Biochemist: The target is a carboxypeptidase regulatory-like domain-containing protein from Jeongeupia, possibly just one domain of it: MKRMPRQLIQTALVVSLATPAIALAGPLPEVQHSAQGIAYISGGVGDEEASAIRAAAGDYNVRLLLTGKQGQYLANAHIQVLDAKGKPVVDATADGPYFYMKLKPGKYQLVATLDERPQQRMLQVAKQGSRSVHLTW

The starting minibinder is: MRLREVTEEEFRAIAEEYRRRYPGRVEPHALPAAPDRSIRQYAIRYRDRAGRTRTELFLRRRR

A model of the two together, with the target as the first chain:
Amino acid sequence: MKRMPRQLIQTALVVSLATPAIALAGPLPEVQHSAQGIAYISGGVGDEEASAIRAAAGDYNVRLLLTGKQGQYLANAHIQVLDAKGKPVVDATADGPYFYMKLKPGKYQLVATLDERPQQRMLQVAKQGSRSVHLTW
Amino acid sequence: MRLREVTEEEFRAIAEEYRRRYPGRVEPHALPAAPDRSIRQYAIRYRDRAGRTRTELFLRRRR
């Protein structure tokens, strides 16, 4: 029953701890470009990196989240994006559970492979808007 | 895909083992909650002996 004890003396300290610095900017993963000029980033290992990637989401129109069937985050998936002629426009390894890219308008096939298990999705990319794709293994 | 479950103490021991085993900087991390917020994870980012950057993921077991 200590409603107003020595805890009130520490209230300013508690308020300081309620605003963790880890919510501030962390290092955004390096923006990479495919040989075909497609910008992409990947990561999400650690709270700061995950927050930075999510804060940058507006710069990308296709946003992948990579998890296991129970929802656990995964990494090291091989990400291929093929254009309508079947030519790769992205061919990269995901450095964490997030993989964001800015595709030009068009139709694509996404092939994501983890531990030799591929998954495929057809992507229609419009001139405006974005698409989030959640892949599970 | 089955991830190994470890306690915090086990994870710290694994991270120390990785620092002895692999070249370069070894980066242990606690990951944010999974999308459903029911799963907590650890990760170790390291450089393997072939020079590739790798991420090993674990499930967090409280006890």

Structural biologist: Every structure and binding outcome here is a computed prediction, not a measurement.

Biochemist: Does M1→L, at the binder's N-terminus, make it stickier to the target?

Structural biologist: No, it is predicted to be about equally sticky. M1 lies against the target's L74, L114 and D115 and makes a backbone hydrogen bond to Q72. Leucine loses that bond but keeps the other contacts and reaches W137, perhaps an even trade. The starting design remains the incumbent.

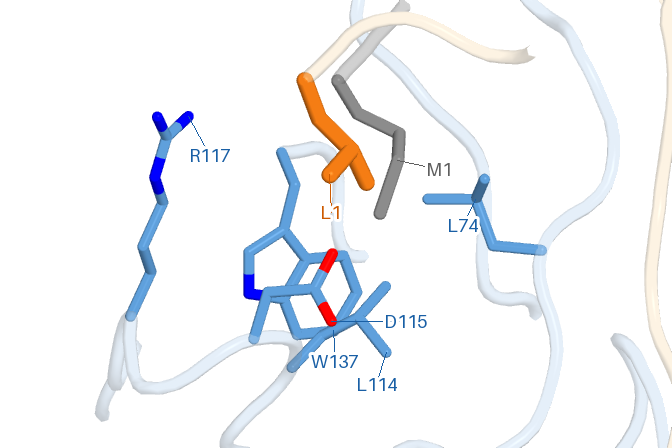
M1→L near target L74, L114, D115 and W137, with the old side chain gray, the new one orange and target residues blue. In every panel, a dashed line is a polar contact in that particular model; a bond that most other predictions lack is treated as absent in the text.

Biochemist: If we swap in P35→A, in a binder loop, does it hold on any differently?

Structural biologist: Not really; the modelled hold is as before. Proline rests against target T67 and Y73, whereas alanine meets G71 and forms a backbone hydrogen bond with it. The gain may offset the loss, and P35 stays.

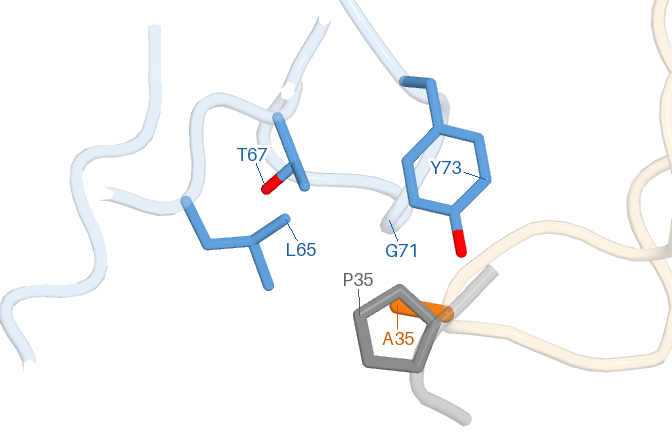
P35→A with target T67, G71 and Y73.

Biochemist: How does Q41→Y, in the binder's second strand, look for binding?

Structural biologist: Poor; predicted binding deteriorates. Glutamine fits against target Q72 and Y73 and hydrogen-bonds to the backbone of Y73. The tyrosine variant cannot be placed reliably, so I can only infer that a rigid ring is a bad replacement for that flexible amide. Q41 stays.

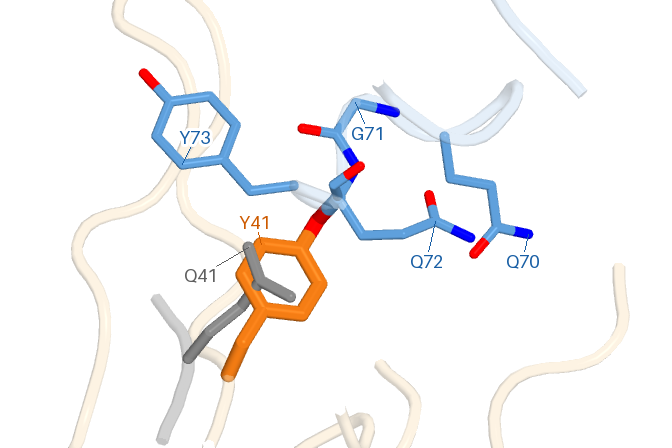
Q41→Y with target Q70, G71, Q72 and Y73.

Biochemist: Is T55→V, in the third strand, harmful or helpful to the complex?

Structural biologist: Helpful, by prediction. Valine keeps threonine's contact with target A75 and its backbone hydrogen bond to N76, and adds a contact with V45. Exchanging a hydroxyl for a methyl preserves the branched shape and probably suits these nonpolar neighbours. This variant becomes the incumbent.

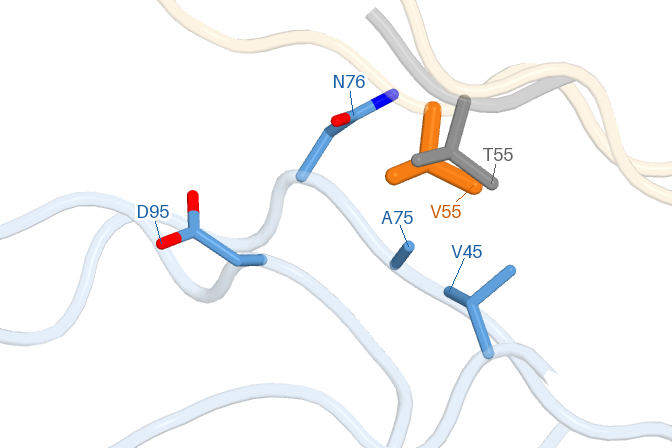
T55→V with target V45, A75 and N76.

Biochemist: What verdict would you give the loop substitution I39→Y?

Structural biologist: Unfavourable; computed binding goes down. Isoleucine nestles against the target loop at Q70, G71 and Q72. With tyrosine, the position of the binder becomes uncertain. The ring may be too bulky there, though no dependable contacts show it. I39 stays.

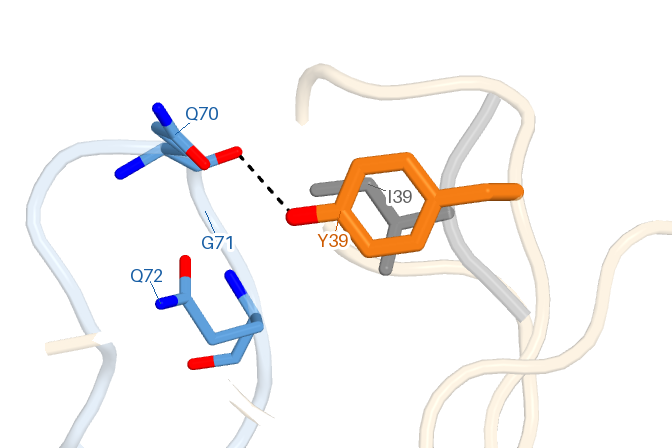
I39→Y with target Q70, G71 and Q72.

Biochemist: Does L3→I, in the N-terminal loop, favour or disfavour binding?

Structural biologist: It disfavours binding in the prediction. Leucine sits against target Q72 and L74, while isoleucine only grazes them, and the binder's I39 loses contact with G71. The two side chains are the same size, so branching closer to the backbone seems to spoil the fit. L3 stays.

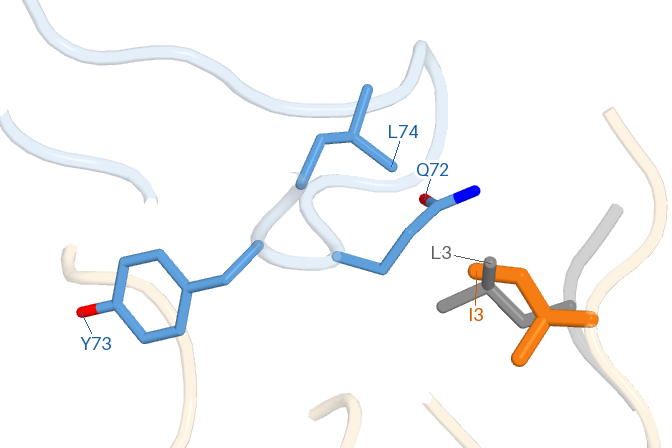
L3→I with target Q72, Y73 and L74.

Biochemist: Does A34→N, in the loop after the first strand, make the binder stickier?

Structural biologist: Yes, it is predicted to be stickier. Alanine touches target Y73, whereas asparagine reaches G71. Glycine leaves its backbone accessible, which plausibly suits a small polar amide. N34 joins V55 in the incumbent.

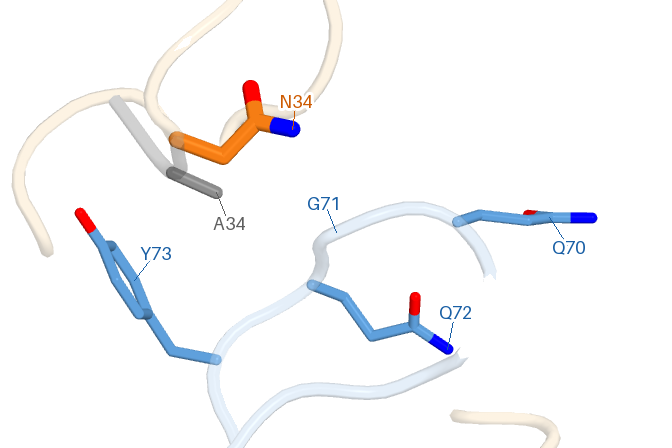
A34→N with target G71, Q72 and Y73.

Biochemist: With L57→F, in the third strand, does the hold change?

Structural biologist: Yes, the modelled binder loses a great deal of hold. Phenylalanine keeps leucine's contacts with target L74 and A75 and adds Y73, while the binder's M1 gains contact and a backbone hydrogen bond with W137. But binder L31 leaves V45 and Y73, and A33 loses its backbone hydrogen bond to Y73. The larger ring seems to displace the first strand. L57 stays.

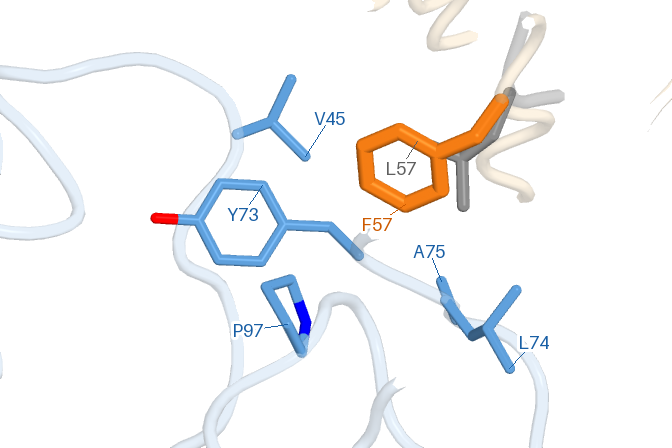
L57→F with target V45, Y73, L74 and A75.

Biochemist: How does P32→L, in that first strand, look?

Structural biologist: Promising: predicted binding improves. Proline touches target D47, whereas leucine lies against G46 and Y73, and its neighbours rearrange. Binder A33 gains a backbone hydrogen bond to D47, A30 meets V45 and M1 meets W137, while H29 leaves V45 and L31 leaves both V45 and Y73. Removing proline's ring probably frees the strand to align with the target backbone. L32 is carried forward.

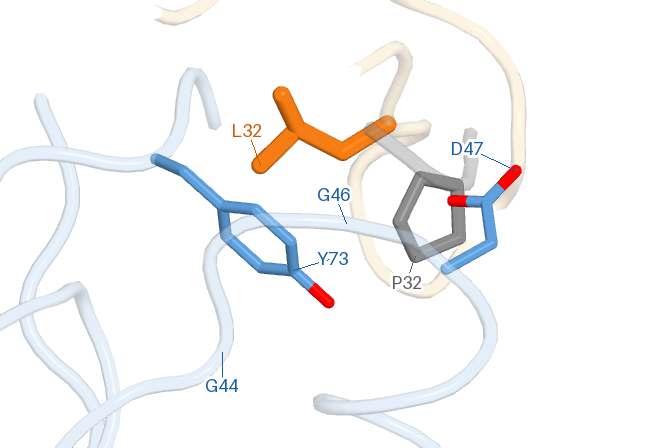
P32→L with target G46, D47 and Y73, the old binder laid onto the new pose.

Biochemist: Is Q41→W harmful or helpful?

Structural biologist: Very harmful, the prediction says. Glutamine supplies its contacts with target Q72 and Y73 and its bond to the Y73 backbone, while tryptophan yields no trustworthy arrangement of the complex. As with tyrosine, I suspect the ring cannot fit and bond as the amide does. The incumbent stands.

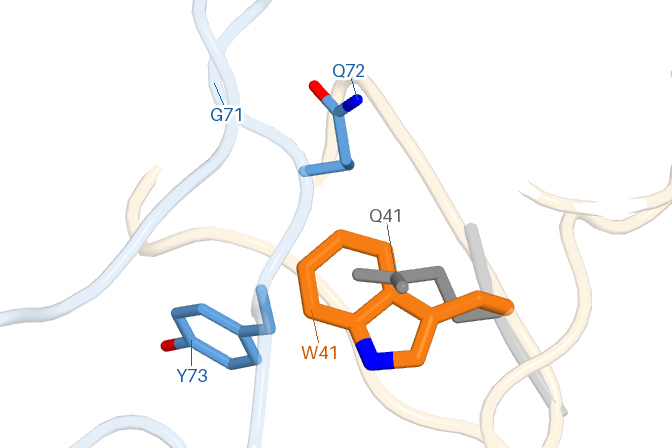
Q41→W with target G71, Q72 and Y73, the variant laid onto the earlier design's pose.

Biochemist: What is your verdict on L31→E, in the first strand?

Structural biologist: Favourable; computed binding goes up. In the incumbent, L31 meets the target only through a backbone hydrogen bond with D47, and glutamate keeps that bond, so the contacts don't explain the gain. A side chain that now faces solvent may simply be better off polar. E31 enters the incumbent.

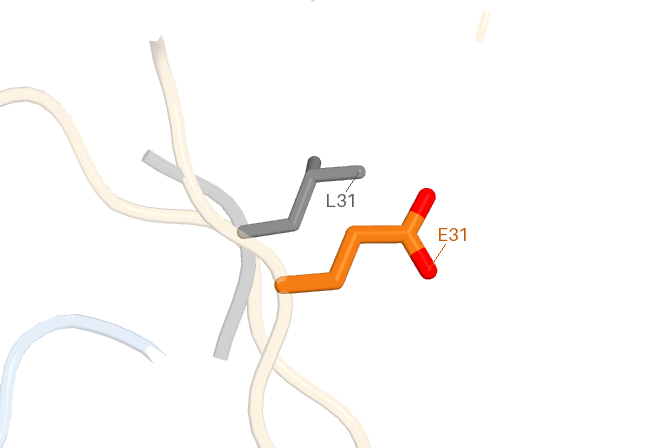
L31→E, with no target residue close enough to be drawn.

Biochemist: Does V55→L favour or disfavour binding?

Structural biologist: It strongly disfavours predicted binding. Leucine retains valine's contacts with target V45 and A75 and the backbone bond to N76. Nearby, though, binder R45 loses its hydrogen bond to the D95 backbone, T53 leaves D95 and R54 leaves N76. The longer side chain may prop this edge open. With threonine also behind valine, the site appears to want something both compact and nonpolar. V55 stays.

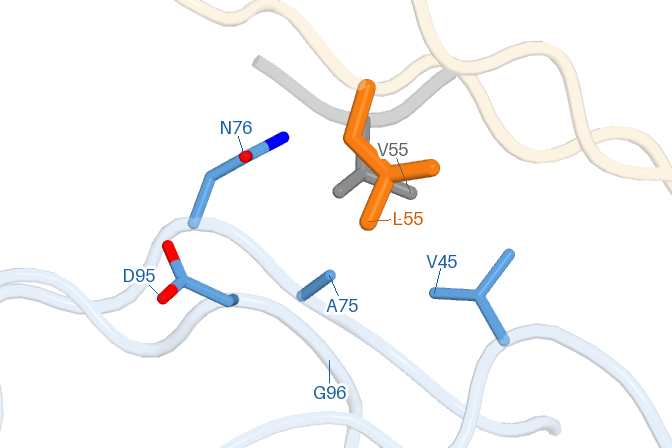
V55→L with target V45, A75, N76 and D95.

Biochemist: Does L59→R, further along the third strand, make the binder stickier?

Structural biologist: No, about equally sticky in the model. Leucine only brushes target Q72, and arginine reaches out to hydrogen-bond with Q70. A bond at the rim competes with water, which may be why it adds little. The incumbent is unchanged.

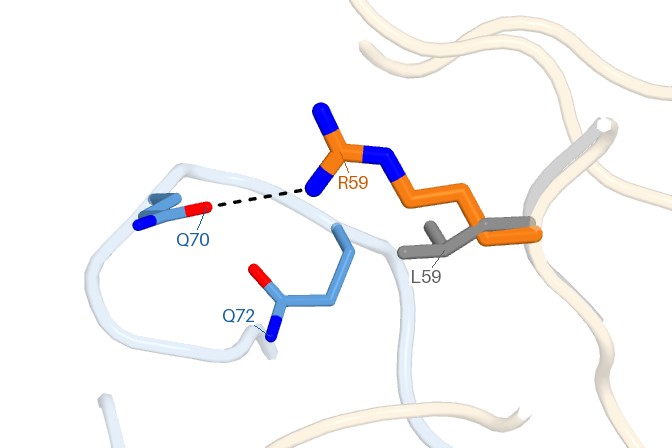
L59→R with target Q70 and Q72.

Biochemist: If we swap in Q41→F, does the binder hold on differently?

Structural biologist: Yes, its predicted hold is far weaker. Phenylalanine has no side-chain group to replace glutamine's hydrogen bond to the backbone of target Y73, and again the complex cannot be modelled with confidence. Tyrosine and tryptophan have polar groups and also fare badly, so shape probably matters too. Q41 stays.

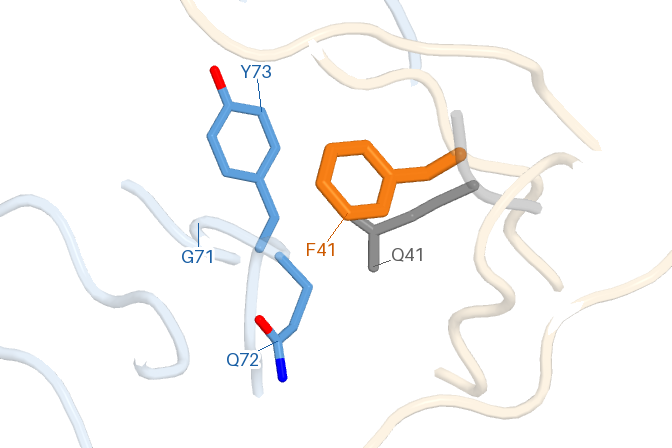
Q41→F with target G71, Q72 and Y73.

Biochemist: How does L32→P look, restoring the original proline with E31 in place?

Structural biologist: Very poor; predicted binding falls sharply. Leucine's contacts with target G46 and Y73 give way to a faint touch on D47. Binder E31 and A33 both lose their backbone bonds to D47, and A30 leaves V45. A new salt bridge from binder R37 to D47 does not compensate. This supports the idea that proline disrupts the strand's alignment, and L32 stays.

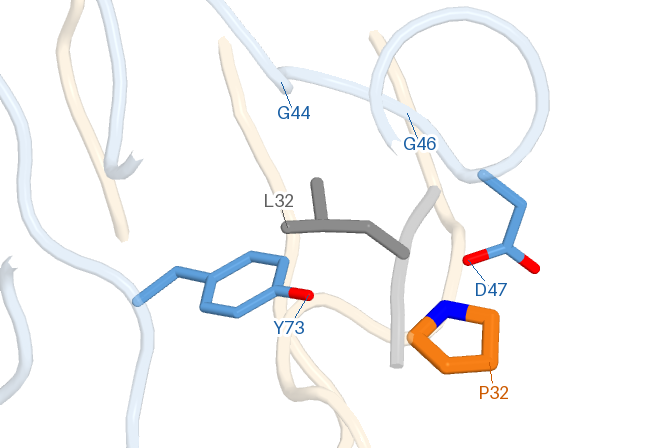
L32→P with target G46, D47 and Y73.

Biochemist: Is L59→H harmful or helpful?

Structural biologist: Neither; it is predicted to be roughly neutral. Histidine makes fuller contact with target Q72 than leucine does, to no clear benefit. Together with the arginine result, that suggests a tolerant, peripheral position. L59 stays.

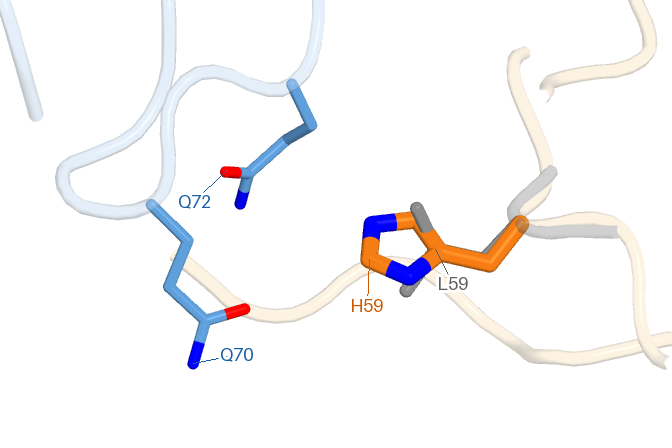
L59→H with target Q70 and Q72.

Biochemist: Which design comes out best overall?

Structural biologist: The incumbent carrying L31→E, P32→L, A34→N and T55→V. It is predicted to bind far better than the start, with a confidently modelled interface in which N34 also hydrogen-bonds to the backbone of target G71. Its sequence is: MRLREVTEEEFRAIAEEYRRRYPGRVEPHAELANPDRSIRQYAIRYRDRAGRTRVELFLRRRR

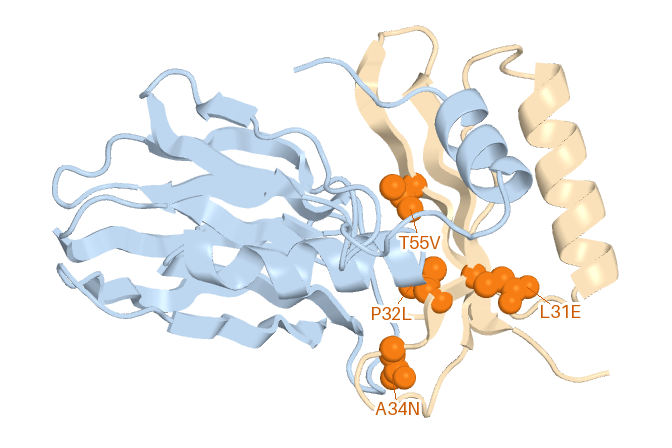
The whole final complex, with the target pale blue, the binder pale orange and side chains that differ from the start as orange spheres.

Biochemist: So what does this target want from a binder?

Structural biologist: The predictions favour a close fit to two stretches of the target, V45 to D47 and Q70 to N76. Along the first, they favour a binder strand that makes backbone hydrogen bonds to D47, with glutamate at 31 and leucine at 32. Along the second, they favour amides that reach the target backbone, N34 to G71 and Q41 to Y73, surrounded by well-fitted aliphatic side chains: L3, I39 and L57. Position 55 does best with compact, nonpolar valine between target V45 and A75. Binder R45 pairs with target E49 and bonds to the D95 backbone, although no step tests it directly.

Positions 1, 35 and 59 tolerate the substitutions tried. The predictions argue against aromatic rings at 39, 41 and 57, isoleucine at 3, proline at 32 and leucine at 55. An added contact is little use here when it comes at the cost of neighbouring hydrogen bonds to the target backbone.